# Varying a minibinder against a polyketide cyclase

How can a helical protein grip a surface where greasy strand residues lie among acidic side chains and exposed backbone groups? Covering the greasy parts releases water, but any polar group buried along with them needs a new partner. This site, on a polyketide cyclase from Devosiaceae, poses that problem to an 88-residue minibinder.

Target sequence: MFPSRTISLVIERPCAEVYAFLADPRTLAQWTEGLLHEPLIALDTWTWTTAHDGQPVVIHFTPPNQHGVLDIRLDLVDLIERHYRVRVFTNGTATELCCTVLQSAGEDDAHFASECEWLRTDLKLLKTFLEARSV

Starting binder: SPEAERILARLKEVRAELRAILARNKQSQAGASSRFAEALAAQGRHEADLEELNRFLNEHMYDTPEDARRVLELKAEMEELRARYDAL

All structures and binding effects described here are computed, not measured. Each step mutates the parent, meaning the best binder so far, and is compared with it.

## L18->V + D49->T

Binder L18, in helix 1, rests against target D78, while loop residue D49 grazes target L43. What happens when the first shrinks and the second loses its charge?

The variant is predicted to bind more tightly and becomes the parent. V18 touches target L79 as well as D78, binder T49 still grazes L43, and binder L40 gains contact with target I41. Added nonpolar contact may help, but neither mutation can be credited alone.

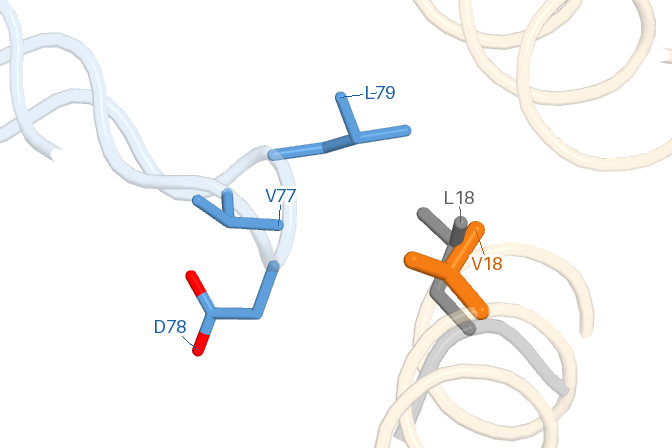
L18->V beside target V77, D78 and L79, with the old side chain gray, the new one orange and target residues blue. In every panel, a dashed line is a polar contact in that particular model; the text counts only contacts that most of the models share.

## R19->P + F36->Y

R19 in helix 1 forms a salt bridge with target D78, and F36 in helix 2 lies against target I41. How do proline and tyrosine compare?

Predicted binding is far worse, with no reliable placement of the binder. Proline may disrupt the helix, or tyrosine's hydroxyl may suit its greasy surroundings poorly.

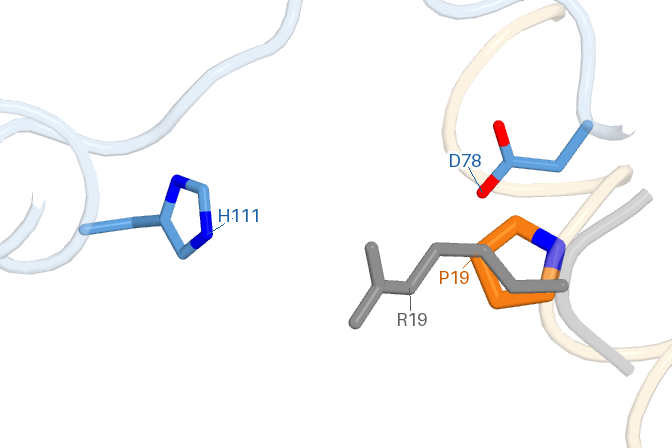
R19->P with target D78 and H111.

## K12->R + L53->F

K12 in helix 1 meets target G106, and L53 in helix 3 meets target L43 and T49. What do larger side chains do here?

This pair is predicted to bind much more weakly. R12 retains its contact and F53 adds target V58, but binder F36 and L40 lose target I41, and binder A37 loses target P39. The ring may push helix 2 out of position, though its effect is not isolated.

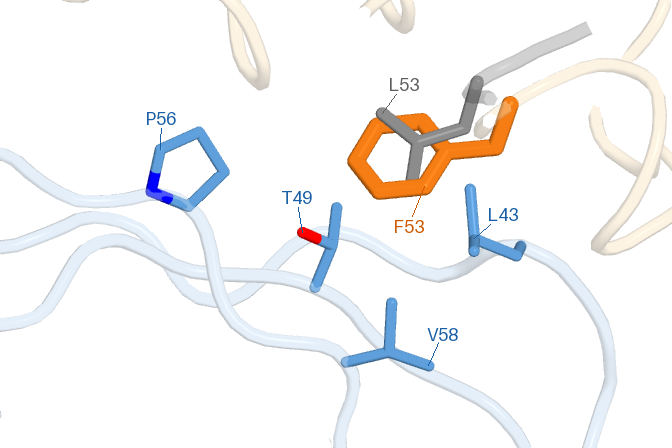
L53->F with target L43, T49, P56 and V58.

## H46->T

Binder loop residue H46 only brushes target I41 and A42. Does replacing its ring with threonine matter?

Predicted binding is about the same, and the parent stays. T46 makes equally faint contact, suggesting that this position contributes little.

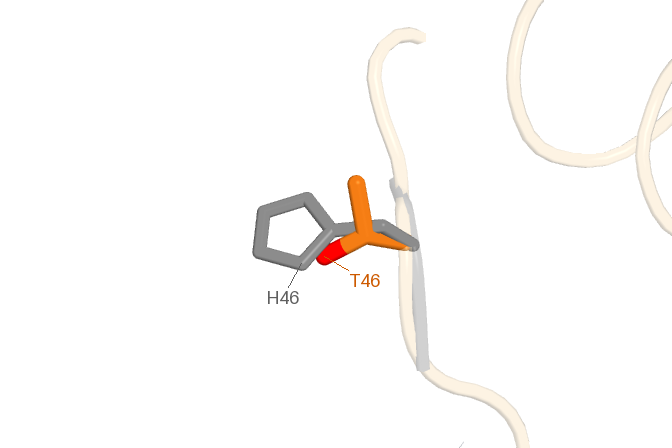
H46->T, with no target residue near enough to draw.

## K75->D

K75 in helix 4 leans on target L79. What follows from a short, acidic replacement?

The design is predicted to bind far worse, and its position on the target becomes uncertain. Lysine's long hydrocarbon stem probably covers the leucine in a way aspartate cannot, and a negative charge may be unwelcome near this acidic stretch.

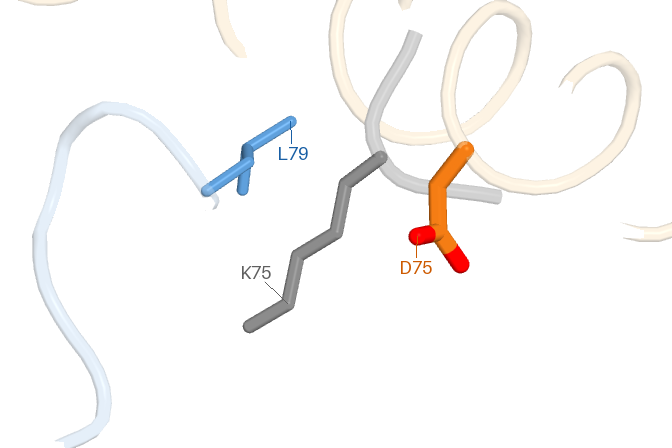
K75->D overlaid on the parent's pose, with target L79.

## L8->I + L40->M

L8 in helix 1 contacts target F2 and A105, while L40 in helix 2 contacts target I41. How do other nonpolar residues of similar size fare?

Much weaker binding is predicted, and no dependable complex emerges. Both mutations preserve greasiness, so shape may matter at one or both positions.

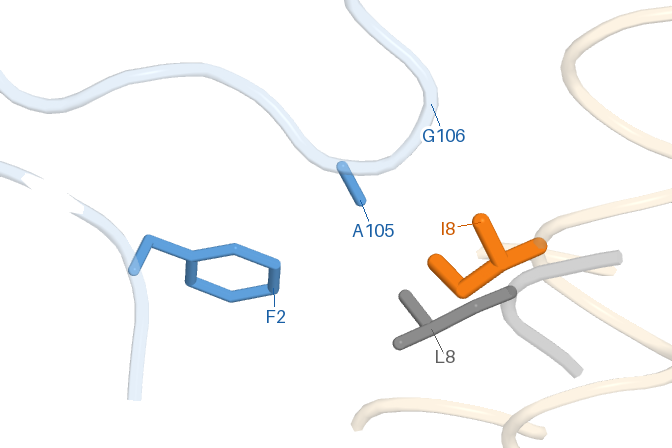
L8->I with target F2, A105 and G106.

## R82->F

R82 in helix 4 donates a hydrogen bond to the backbone of target L79. What does an aromatic ring do in its place?

The variant is predicted to bind far more weakly and cannot be placed with confidence. Phenylalanine's side chain has no hydrogen-bond donor or charge, so losing a polar partner for this edge of the target is a plausible cause.

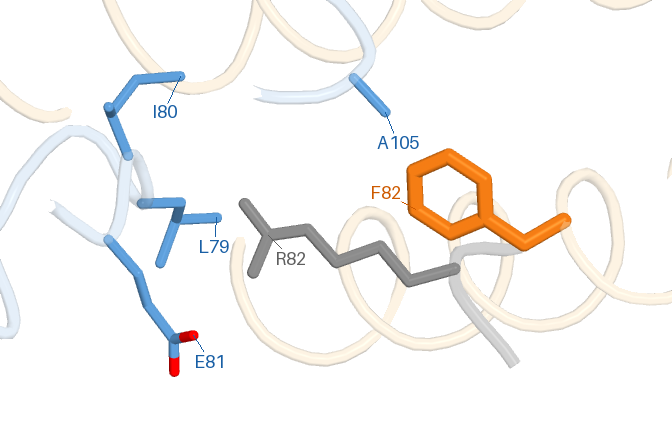
R82->F overlaid on the parent's pose, with target L79, I80, E81 and A105.

## S33->I

S33 in helix 2 touches target P39 and hydrogen-bonds to the backbone of target T50. What comes of trading its hydroxyl for a branched hydrocarbon?

This design is predicted to bind better, and I33 is carried forward. It spreads across target P39, T50, A51 and P56. Covering that largely nonpolar patch apparently outweighs a hydrogen bond that water could also supply.

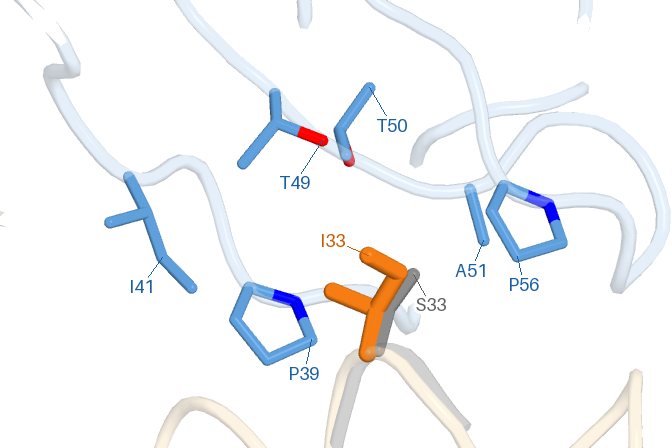
S33->I with target P39, I41, T49, T50, A51 and P56.

## S34->L + E47->G

In the parent, S34 in helix 2 skims target E38 and P39, and loop residue E47 rests on target A42. What if one grows while the other loses its side chain?

Little changes in predicted binding, so neither mutation is kept. L34 settles against target P39, while G47 only brushes target I41 and A42. The gain and loss may cancel, or both may be minor.

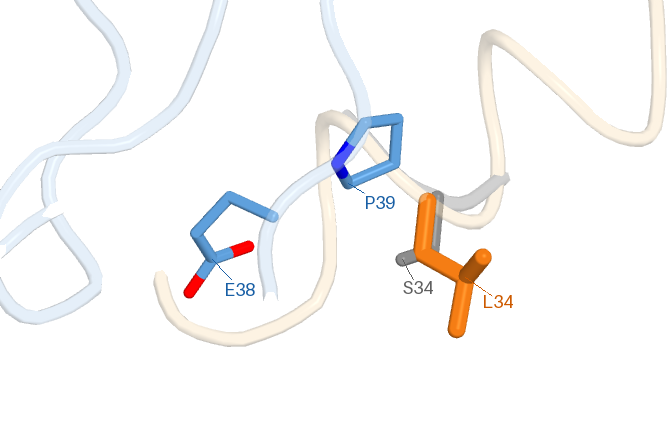
S34->L with target E38 and P39.

## T49->V

Binder T49 sits in a loop, in slight contact with target L43. Does swapping its hydroxyl for a methyl group make a difference?

Predicted binding is far worse, with no trustworthy bound arrangement. So slight a contact does not explain this. Aspartate and threonine both support a modelled complex, so the loop may need a polar residue here to hold its shape.

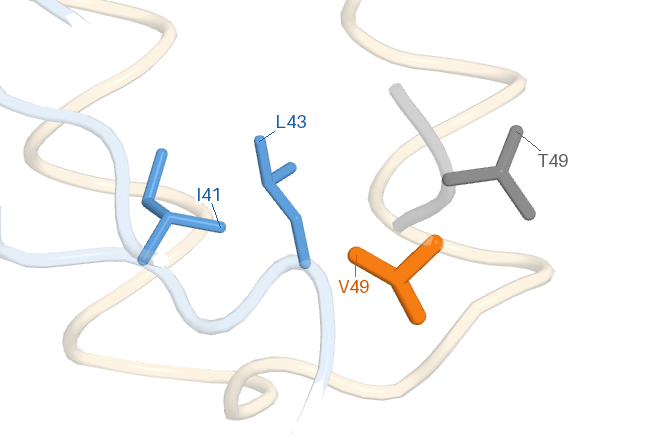
Binder T49->V overlaid on the parent's pose, with target I41 and L43.

## E47->Y

Loop residue E47 lies against target A42. How does a large, uncharged ring compare?

The variant is predicted to bind about as well as the parent, which is retained. Y47 only grazes target I41 and A42. Like the earlier glycine, it suggests that the glutamate's contact is dispensable.

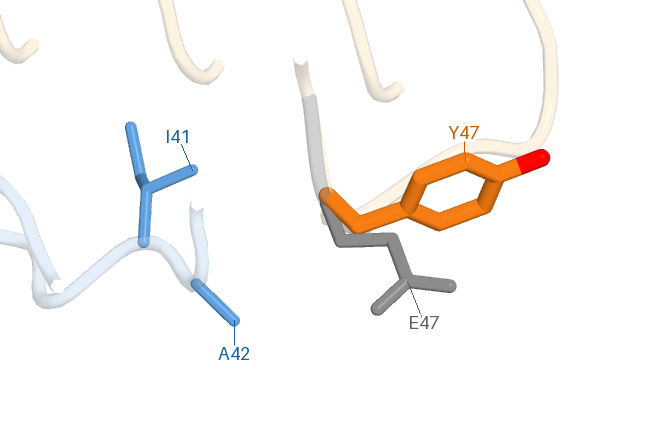
E47->Y with target I41 and A42.

## A37->V + A48->V

A37 in helix 2 touches target P39, and loop residue A48 shares a backbone-to-backbone hydrogen bond with target A42. What happens when both become valine?

Together they are predicted to weaken binding greatly. V37 meets target I41, while V48 loses the hydrogen bond and merely skims target L43. Binder I33 also loses target P39 and A51, and binder F36 loses I41. Extra bulk at either position may prevent a close approach to the strand.

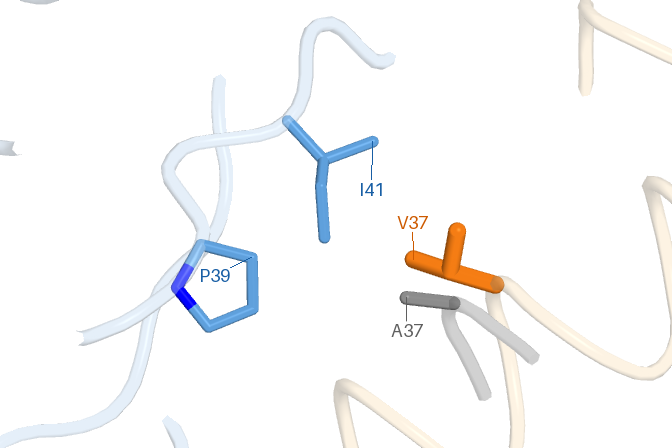
A37->V with target P39 and I41.

## L8->I

L8 in helix 1 still contacts target F2 and A105. What does isoleucine do with binder L40 left alone?

Predicted binding is essentially unchanged, and the parent stays. I8 gives up those contacts and lightly touches target G106. This tolerance points toward L40->M, or the combination, as the earlier problem, although the parent has since changed.

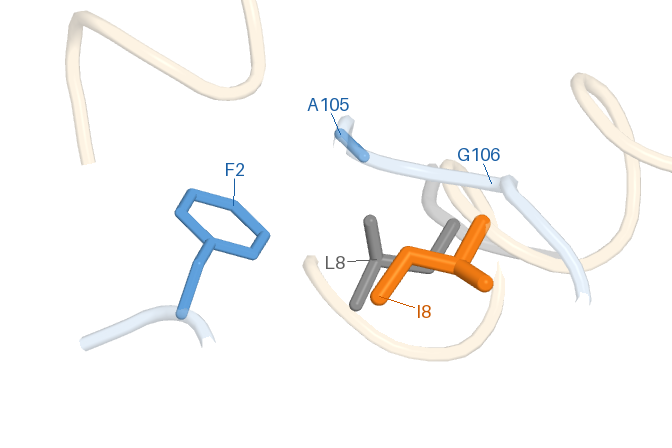
L8->I with target F2, A105 and G106.

## L11->M + A32->I

L11 in helix 1 rests on target A105, and A32 in helix 2 just reaches target P56. What is the effect of longer nonpolar side chains?

Tighter binding is predicted, and both mutations enter the parent. M11 keeps the A105 contact, and I32 now sits against P56. Elsewhere, binder L22 gains target V77 and binder L50 gains target V58. Fuller coverage of the proline is a plausible reason, but the mutations are not tested separately.

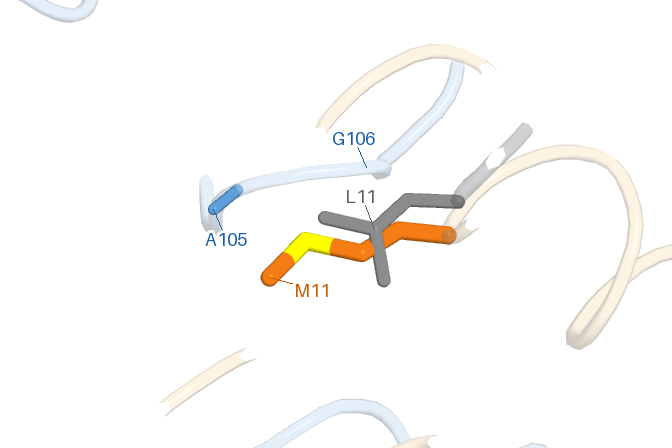
L11->M with target A105 and G106.

## I33->L + L50->S

I33 in helix 2 covers target P39, T50, A51 and P56, while L50 in helix 3 covers target L43 and V58. How do an isomer and a small polar residue fare?

The variant is predicted to bind about equally well and is not kept. L33 preserves the same contacts, whereas S50 only brushes L43. Position 33 seems to accept either branching pattern, and the contacts of L50 appear less important.

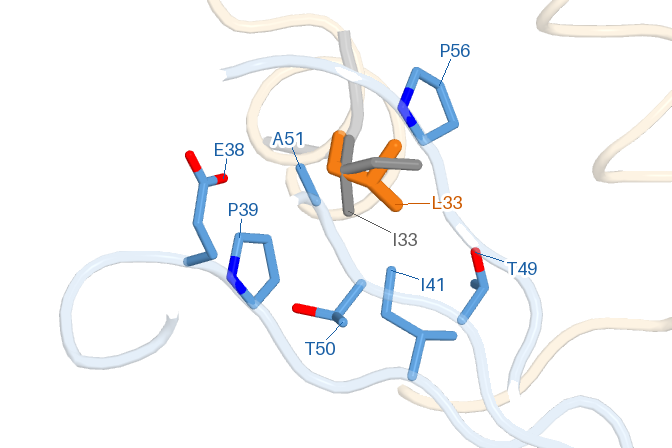
I33->L with target residues including P39, T50, A51 and P56.

## R19->E + R82->K

R19 in helix 1 now rests against target D78. R82 in helix 4 hydrogen-bonds to the target L79 backbone and forms a salt bridge with target E81. What follows from reversing one charge and conserving the other?

Predicted binding stays about level, and the parent is retained. E19 puts a like charge near D78, and K82 only grazes L79 and E81, so the contacts do not explain this tolerance. Water may screen the repulsion, and lysine may preserve some attraction to the acidic surface.

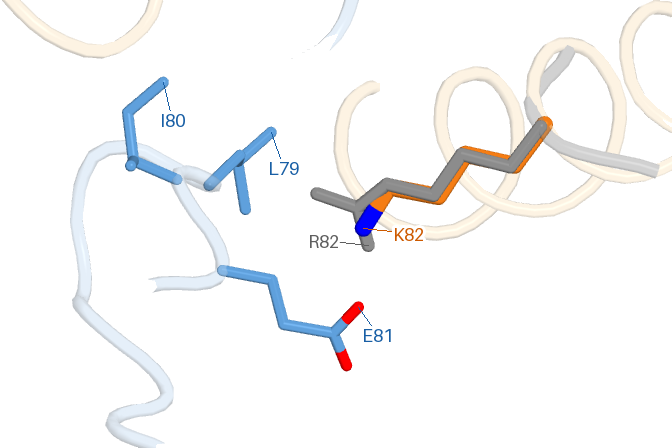
R82->K with target L79, I80 and E81.

## L11->M + L18->V + A32->I + S33->I + D49->T

The best design carries these mutations. It is predicted to bind far more tightly than the start, with a confidently modelled interface.

Final binder: SPEAERILARMKEVRAEVRAILARNKQSQAGIISRFAEALAAQGRHEATLEELNRFLNEHMYDTPEDARRVLELKAEMEELRARYDAL

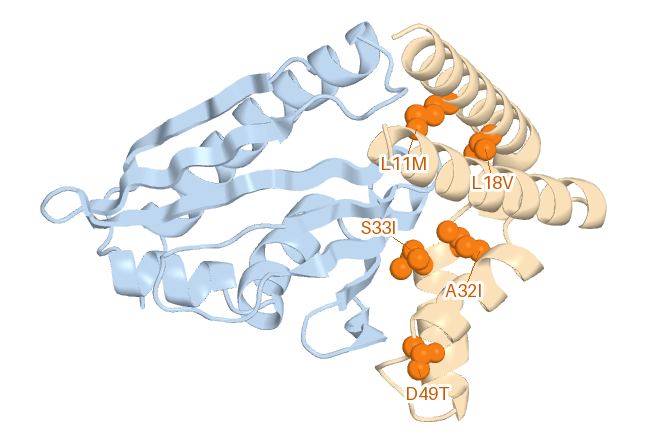
The final complex, with the target pale blue, the binder pale orange and side chains that differ from the start as orange spheres.

What does this target want from a binder? The predictions favor a nonpolar face on helix 2, with isoleucine or leucine at 33 over target P39, T50, A51 and P56, I32 beside P56, and F36 and L40 against target I41. Binder L53 covers target L43 and T49, while binder A48 pairs with the backbone of target A42. Around target D78 to E81, they favor V18, the long stem of K75 and a positive residue at 82.

Binder positions 8, 34, 46, 47 and 50 tolerate the replacements seen in the neutral steps, and 19 accepts charge reversal. The predictions disfavor aspartate at 75, phenylalanine at 82 and valine in place of a polar residue at 49. With less certainty, because these mutations come in pairs, they also argue against proline at 19, tyrosine at 36, methionine at 40 and added bulk at 37, 48 or 53.